# Mutations in a nanobody against a Pyramidobacter VRR-NUC protein

The target is a VRR-NUC domain-containing protein from Pyramidobacter.

Target sequence: MLEKDLEKYFNAAAERKGYMSLKFVSPAWRGVPDRIVFGAGRCYLVEFKNGLEGRLSKLQEFMFWRFKIRGFPVTVLRTKEEVDLFVDGLSSVRLSASGDRVDP

Starting nanobody, numbered sequentially rather than by an antibody scheme: QVQLVESGGGLVQAGGSLRLSCAASGFTISDYNVYWYRQAPGKEREWVAAINANGDVTRYADSVKGRFTISRDNAKNTVYLQMNSLKPEDTAVYYCNVRLGFGSPKYEYYWGQGTQVTVSA

In silico complex, binder last:
């Protein structure tokens, strides 16, 4: 599964639980994770890697450590099974009828 | 040193049961998700089961659902795979795998050496 396909799968799964997944872009800093994800009063940092061979760059390793020491460890996902395990562990977010998503 | 040791494999008749253990040393297994994989001769390694760090979420491959149960005992730094209603198709070397989070470069996957499970007809 290509990295972009895994990310798309993750976004759909997270959205079904009422989580907002946003692309994380930092113009001044290299190595930030792919996504910042919000829901149930929590913030998650998520990085996708291409299969078993995908590795963090040294810049990513250092940047992810900087997040971790501030209490925001980055979750690295490489497979559908890892995505499913992570998303299943998220608390569901019930959304109102006012335009937010609503759990089934 | 980080080490995973699988045990509990053996020869069993079809319909029988085995419990595999994955004992961790050199790190606290409760901080990590744990995955079981298996590899039959001439086949690719396939995912079997997973349990998250908290132990409250488990997932299984379709081929083992209802027969296998993954669990953890964090006091013993160990994860188990209970395998019931075993079939000859379950014959494989079983590996546990830990997905290390960031904080330890180059240790994103760690594998044990595996334990053989053989299911006779």
């Amino acid at each position: 599964m290509l990295e972009k396909d895994l990310e798309k799968y993750f976004n759909a799964a997270a959205e079904r639980k009422g989580y907002m997944s946003l692309k994380f872009v930092s113009p001044a800093w290299r190595g930030v994770p792919d996504r910042i994800v919000f829901g149930a009063g929590r913030c998650y940092l998520v990085e996708f890697k291409n299969g078993l061979e995908g590795r963090l760059s040294k810049l990513q390793e250092f940047m992810f450590w900087r997040f971790k020491i501030r209490g925001f460890p980055v979750t690295v996902l490489r497979t559908k099974e890892e995505v499913d395990l992570f998303v299943d562990g998220l608390s569901s977010v019930r959304l109102s009828a006012s335009g937010d998503r609503v759990d089934p | 040193q980080v080490q995973l040791v699988e045990s509990g494999g053996g020869l069993v008749q079809a319909g029988g049961s085995l419990r595999l253990s994955c004992a961790a040393s050199g790190f606290t297994i409760s901080d990590y998700n744990v995955y079981w994989y298996r590899q039959a001769p001439g086949k690719e390694r396939e995912w079997v089961a997973a349990i998250n760090a908290n132990g409250d979420v488990t997932r299984y491959a379709d081929s083992v659902k209802g027969r296998f149960t993954i669990s953890r005992d964090n006091a013993k730094n160990t994860v188990y795979l209970q395998m019931n209603s075993l079939k000859p198709e379950d014959t494989a070397v079983y590996y546990c795998n830990v997905r290390l989070g960031f904080g330890s470069p180059k240790y994103e996957y760690y594998w044990g050496q595996g334990t053989q499970v053989t299911v006779s007809a």

All structures and binding effects described here are predictions drawn from computed models, not measurements.

## Trial 1: N54G

The binder's N54, in CDR2, has no stable contact with the target. In short, N54G likely leaves binding unchanged. Glycine finds no partner either, and the starting design remains the reference, the best design so far.

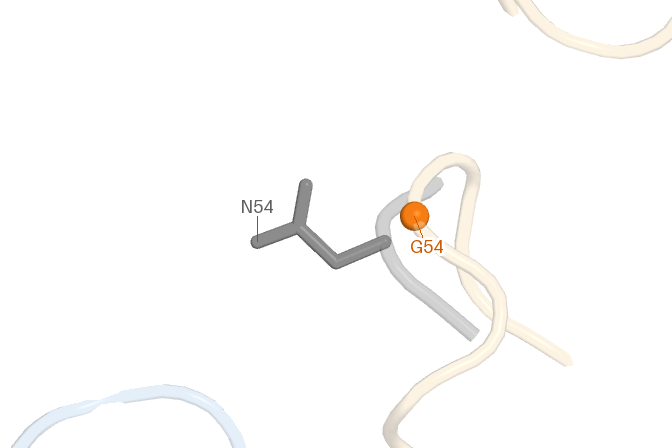
N54G, with the old side chain in gray and the new residue in orange; target residues, otherwise blue, are too distant to appear. Each close-up shows one of several predicted models, with close polar atoms joined by dashes; the text counts only contacts that most of the models share.

## Trial 2: Y109N

Y109, in CDR3, lies against target L52 and R78 and hydrogen-bonds to E82. The predicted outcome of Y109N is a gain in binding, and the variant becomes the reference. Asparagine hydrogen-bonds to target E53 and the backbone of L52, and the binder's R99 moves its backbone hydrogen bond from target V76 to L52. In this pose, a small amide seems to suit the target loop.

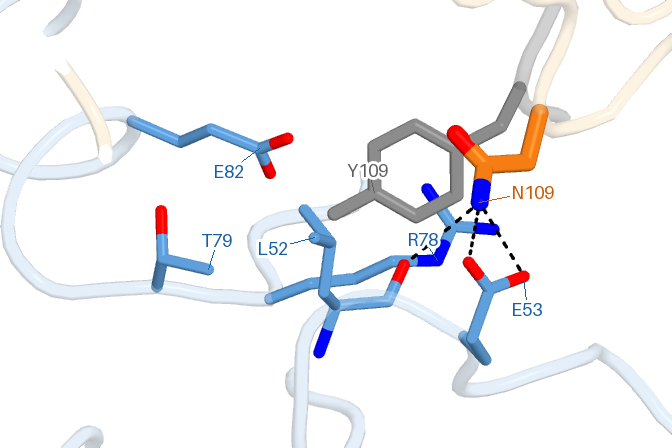
Y109N beside target L52, E53, R78, T79 and E82.

## Trial 3: D56G/L100R

Neither D56 in CDR2 nor L100 in CDR3 consistently touches the target. Applied together, the mutations are predicted to be highly beneficial for binding, and both are carried forward.

The new residues also lack stable contacts, but the binder repositions: its Y35 and Y37 engage target E81, and its R59 rests against target D88. Removing an acid and adding a base may suit this acidic surface, or the loops may change shape. The two contributions cannot be separated.

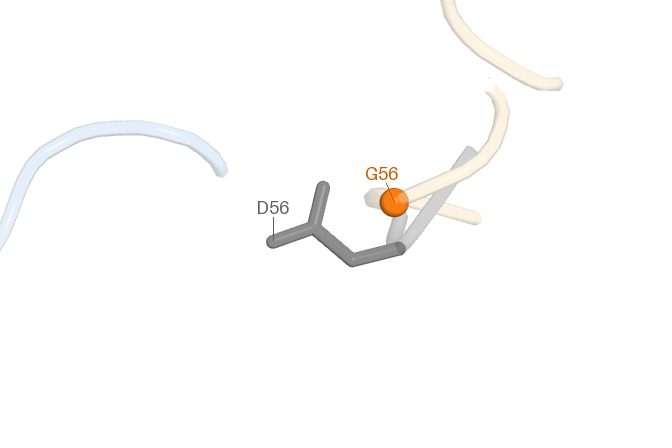
D56G, with no target residue near enough to show.

## Trial 4: N109Y

In the repositioned binder, N109 only grazes target L52. Placed in the reference, N109Y shifts predicted binding very unfavorably and is dropped. Tyrosine meets target E53 and R78, the pose moves, and the newly gained contacts with target E81 and D88 disappear. In this background, accommodating the ring may pull the binder off its seat on the helix.

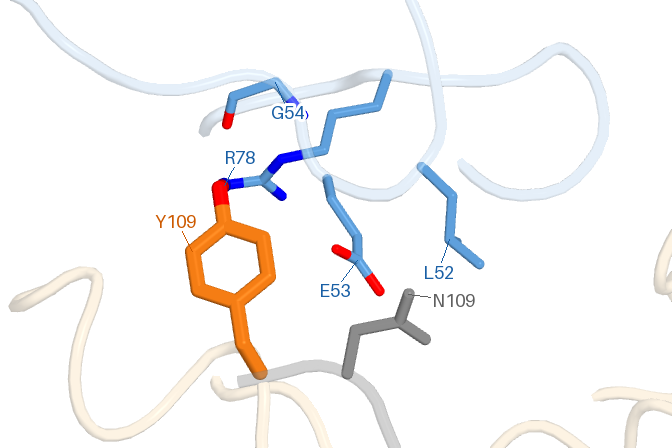
N109Y near target L52, E53, G54 and R78.

## Trial 5: Y35H/F102V/Y107W

Y35, in CDR1, covers target E81, E82 and L85. In CDR3, F102 nestles among target T75, L77, E82, L85 and F86, while Y107 contacts target L52, R55 and R78 and hydrogen-bonds to the L52 backbone. The short version is likely worse binding, so the reference stands.

H35 and W107 only brush the target, and V102 touches target P73 instead of the phenylalanine's site. Packing loosens at all three positions, any of which could account for the loss.

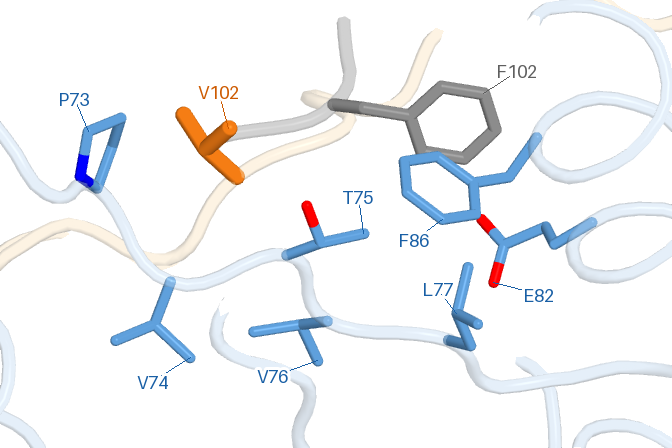
F102V with target P73, V74, T75, V76, L77, E82 and F86.

## Trial 6: Y107R

The binder's Y107 spans target L52, R55 and R78. The computed outcome of Y107R is a large loss of binding, and tyrosine stays. Arginine still touches target R78 but loses the hydrogen bond to L52 and brings its positive charge close to R55. A neutral ring probably fits between two target arginines much better than a third arginine does.

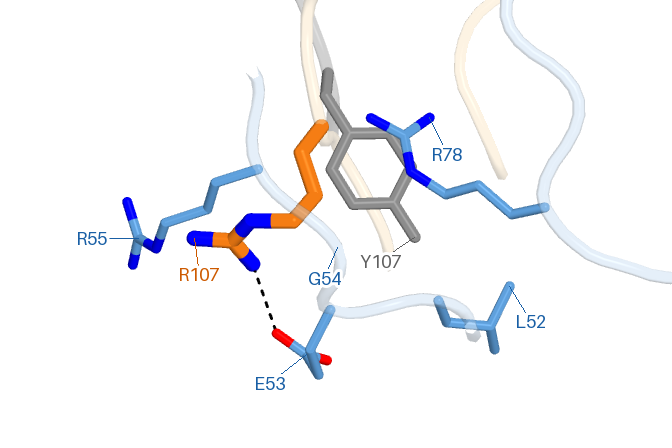
Y107R among target L52, E53, G54, R55 and R78.

## Trial 7: V57F/G103Y

V57, in CDR2, rests on target L85 and D88, while G103, in CDR3, skims target P73, V74 and T75. Applied to this binder, V57F/G103Y is predicted to be detrimental to binding and is not kept.

F57 contacts target D88 and G89 but not L85. Y103 reaches target L56, E61, F64 and W65 and forms hydrogen bonds to the target backbone, yet the binder's F102 loses target L77 and E82. The new contacts apparently fail to repay the disturbed packing.

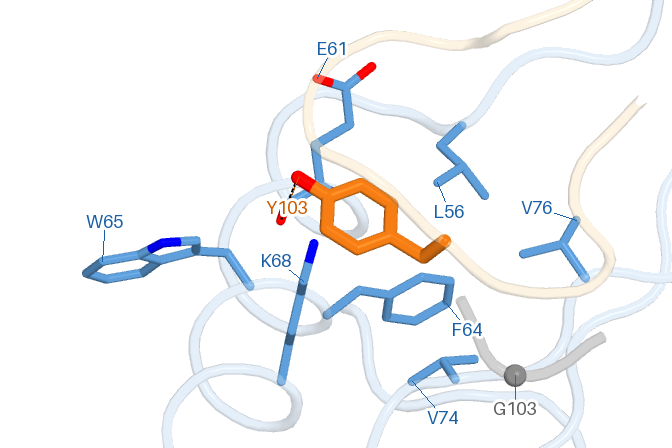
G103Y with target L56, E61, F64, W65 and V74, the old binder overlaid on the new pose.

## Trial 8: Y35I/I51R/F102I

The binder's Y35 and F102 both press on target E82 and L85, whereas I51, in CDR2, hardly reaches L85. Placed in the reference, these mutations shift predicted binding sharply for the worse and are discarded. No reliable pose emerges, so contacts cannot explain the result. Losing two aromatic rings and introducing a charge at a hydrophobic position are both plausible costs.

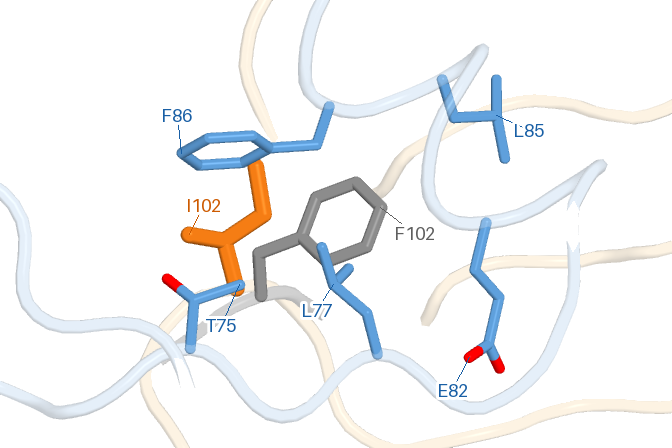
F102I with target T75, L77, E82, L85 and F86.

## Trial 9: A53D/N54G/N109Y

A53 and N54, in CDR2, have no lasting target contacts, and N109 lightly touches target L52. In brief, binding likely improves, and all three mutations enter the reference.

D53 and G54 make no stable contacts, while Y109 and framework W111 settle against target L52. N109Y alone is strongly unfavorable in trial 4, where the pose moves; here the helix contacts survive. The CDR2 changes may let the binder accommodate tyrosine, although the contacts do not show how.

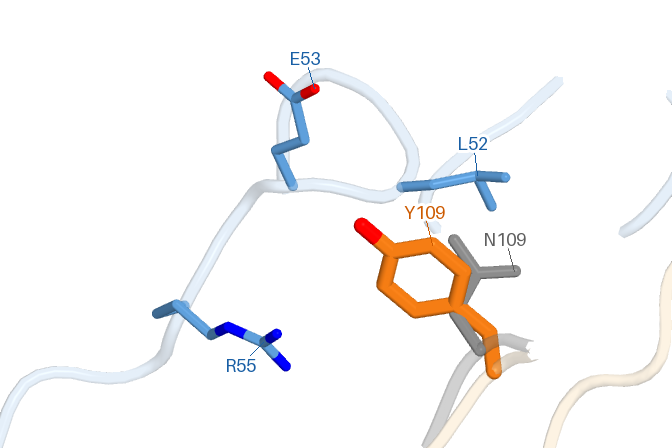
N109Y beside target L52, E53 and R55.

## Trial 10: V57I/F102S/Y107F

V57 contacts target L85 and D88, F102 occupies the patch around target L77 and F86, and Y107 hydrogen-bonds to the target's L52 backbone. The expected outcome is a large loss of binding, leaving the reference unchanged. The variant cannot be placed with confidence. Serine would remove much nonpolar surface and phenylalanine lacks the tyrosine hydroxyl, but neither can be singled out.

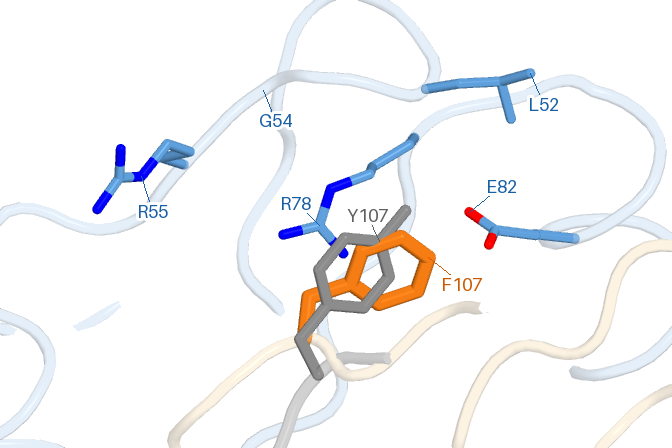
Y107F with target L52, G54, R55, R78 and E82.

## Trial 11: A50Y/T58N/R59Q

In CDR2, A50 sits against target L85, T58 grazes target D88, and R59 forms salt bridges with target D84 and D88. Applied together, the mutations are predicted to be very detrimental to binding and are rejected. The resulting pose is too uncertain to interpret. Glutamine cannot preserve the salt bridges, and tyrosine may be too bulky for the alanine's space.

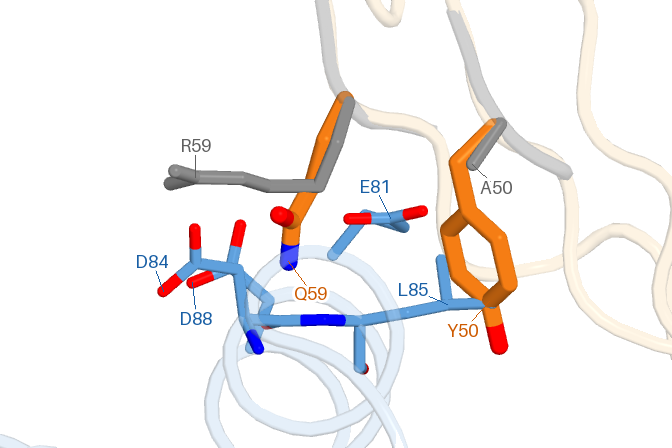
R59Q and A50Y with target E81, D84, L85 and D88, the variant overlaid on the earlier pose.

## Trial 12: F102Y/Y107F

F102 fills the largely nonpolar patch by target L77, and Y107 holds target L52, R55 and R78. Placed in the reference, this exchange of rings shifts modelled binding very unfavorably and is not adopted.

Y102 retains only target T75 and F86, while F107 loses target R55 and the hydrogen bond to L52. A hydroxyl may be unwelcome at the first site, needed at the second, or both.

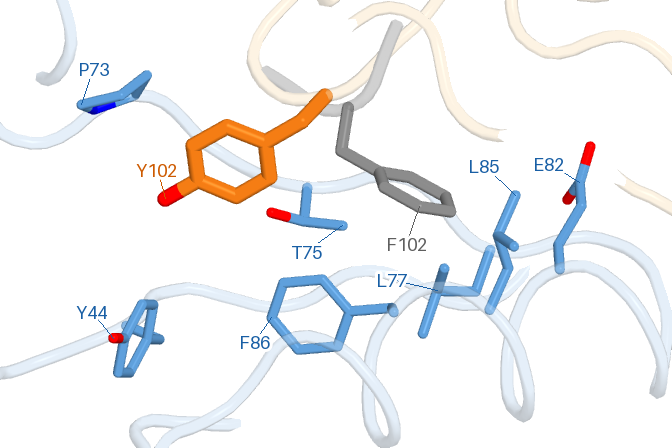
F102Y among target Y44, P73, T75, L77, E82, L85 and F86.

## Trial 13: Y35N/F102Y

The binder's Y35 lies across target E81, E82 and L85, sharing the latter two with F102. The short version is likely much worse binding, so both residues stay.

N35 makes no stable contact, Y102 moves to target K68, and the shifted pose separates the binder's Y37 from target E81. The two original rings probably help hold the binder on the helix.

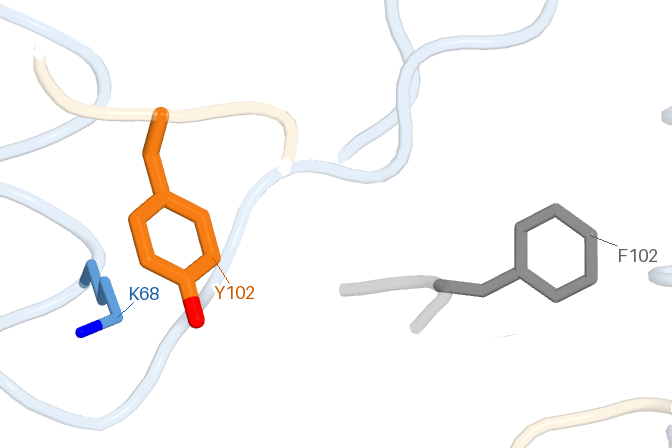
F102Y beside target K68, the old binder overlaid on the new pose.

## Trial 14: R100P

R100, in CDR3, has no persistent target partner. The predicted outcome of R100P is a large loss of binding, and arginine is retained.

Proline has no partner either, but nearby binder residues suffer: R99 loses its salt bridge to target E81, F102 its contact with target E82, and Y107 its hydrogen bond to target L52. Proline's constrained backbone may distort the loop, and the lost positive charge could also matter.

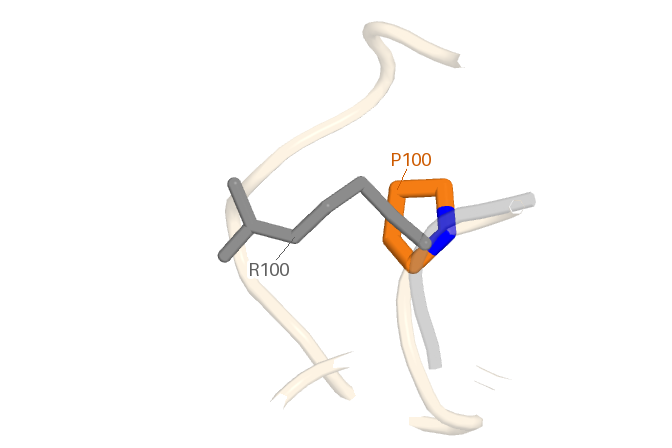
R100P, with no target residue close enough to draw.

## Trial 15: N33T/N52T/F102Y

N33 in CDR1, N52 in CDR2 and F102 in CDR3 converge on target L85. Applied to this binder, the mutations are predicted to harm binding greatly and are set aside.

T52 keeps its contact with target L85, but T33 scarcely reaches it, and Y102 holds only target F86. The binder's Y107 also releases target L52. A poorly accommodated hydroxyl at position 102 would fit this result, though the threonines may contribute.

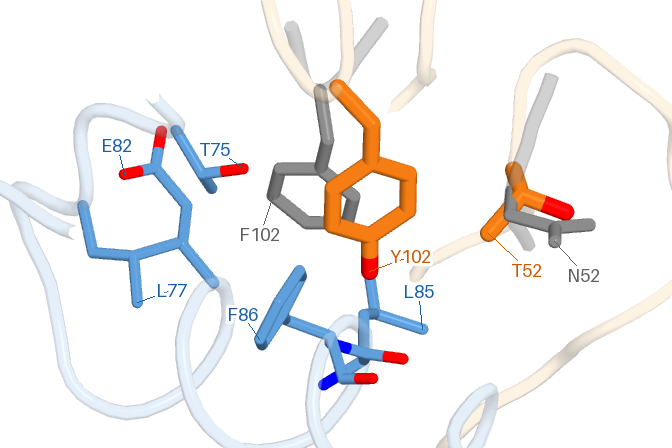
F102Y and N52T with target T75, L77, E82, L85 and F86.

## Trial 16: N33S/F102Y/G103D

N33 and F102 contact target L85, and G103 brushes target P73 through T75. Placed in the reference, the mutations shift expected binding strongly for the worse and are not carried forward.

S33 only grazes target L85, Y102 relocates to target K68 and P73, and D103 forms a salt bridge with K68. In the altered pose, the binder's Y35 and Y37 lose target E81. The new charge pair seems a poor substitute for that packing.

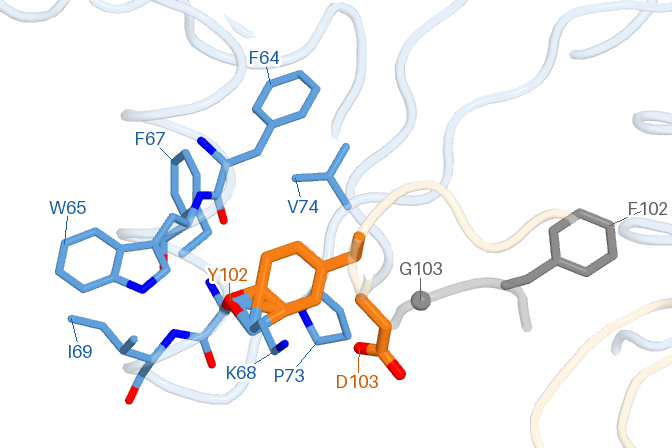
F102Y and G103D near target F64, W65, K68, P73 and V74, the old binder overlaid on the new pose.

## The design carrying A53D/N54G/D56G/L100R

The best design comes from trial 9 and is predicted to bind far better than the start, with a confidently modelled interface. Position 109 has returned to its original tyrosine.

Final sequence: QVQLVESGGGLVQAGGSLRLSCAASGFTISDYNVYWYRQAPGKEREWVAAINDGGGVTRYADSVKGRFTISRDNAKNTVYLQMNSLKPEDTAVYYCNVRRGFGSPKYEYYWGQGTQVTVSA

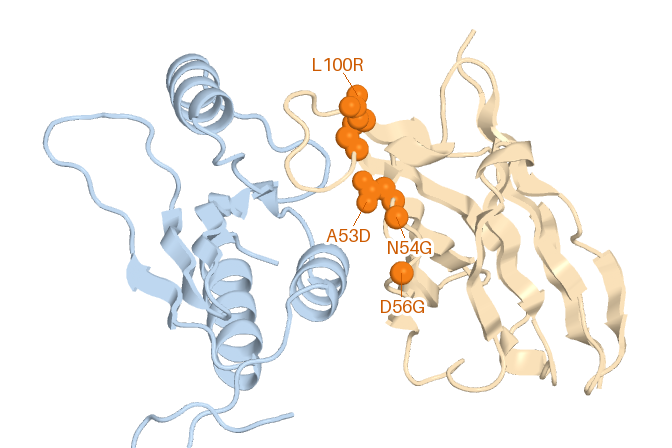
The final complex, with the target in pale blue, the binder in pale orange and side chains that differ from the start as orange spheres.

None of the four retained mutations makes a stable target contact, which suggests that any benefit comes through charge or loop shape. The predictions favor a binder that surrounds target L85 while pairing with the acids around it. On the binder, N33, A50, N52 and V57 supply compact packing against L85, and aromatic Y35, Y37 and W47 meet target E81. Positive side chains provide the pairing, R59 with target D84 and D88, and R99 with target E81 and E82.

In CDR3, the predictions favor a nonpolar phenylalanine at 102 against target L77 and F86, although it is never mutated alone, and a hydrogen-bonding tyrosine at 107 against the target's L52 loop. The preference at 109 depends on the rest of the binder. They disfavor arginine at 107, proline at 100, and combinations that shrink Y35, replace F102 or gain peripheral contacts at the expense of the target's acidic helix.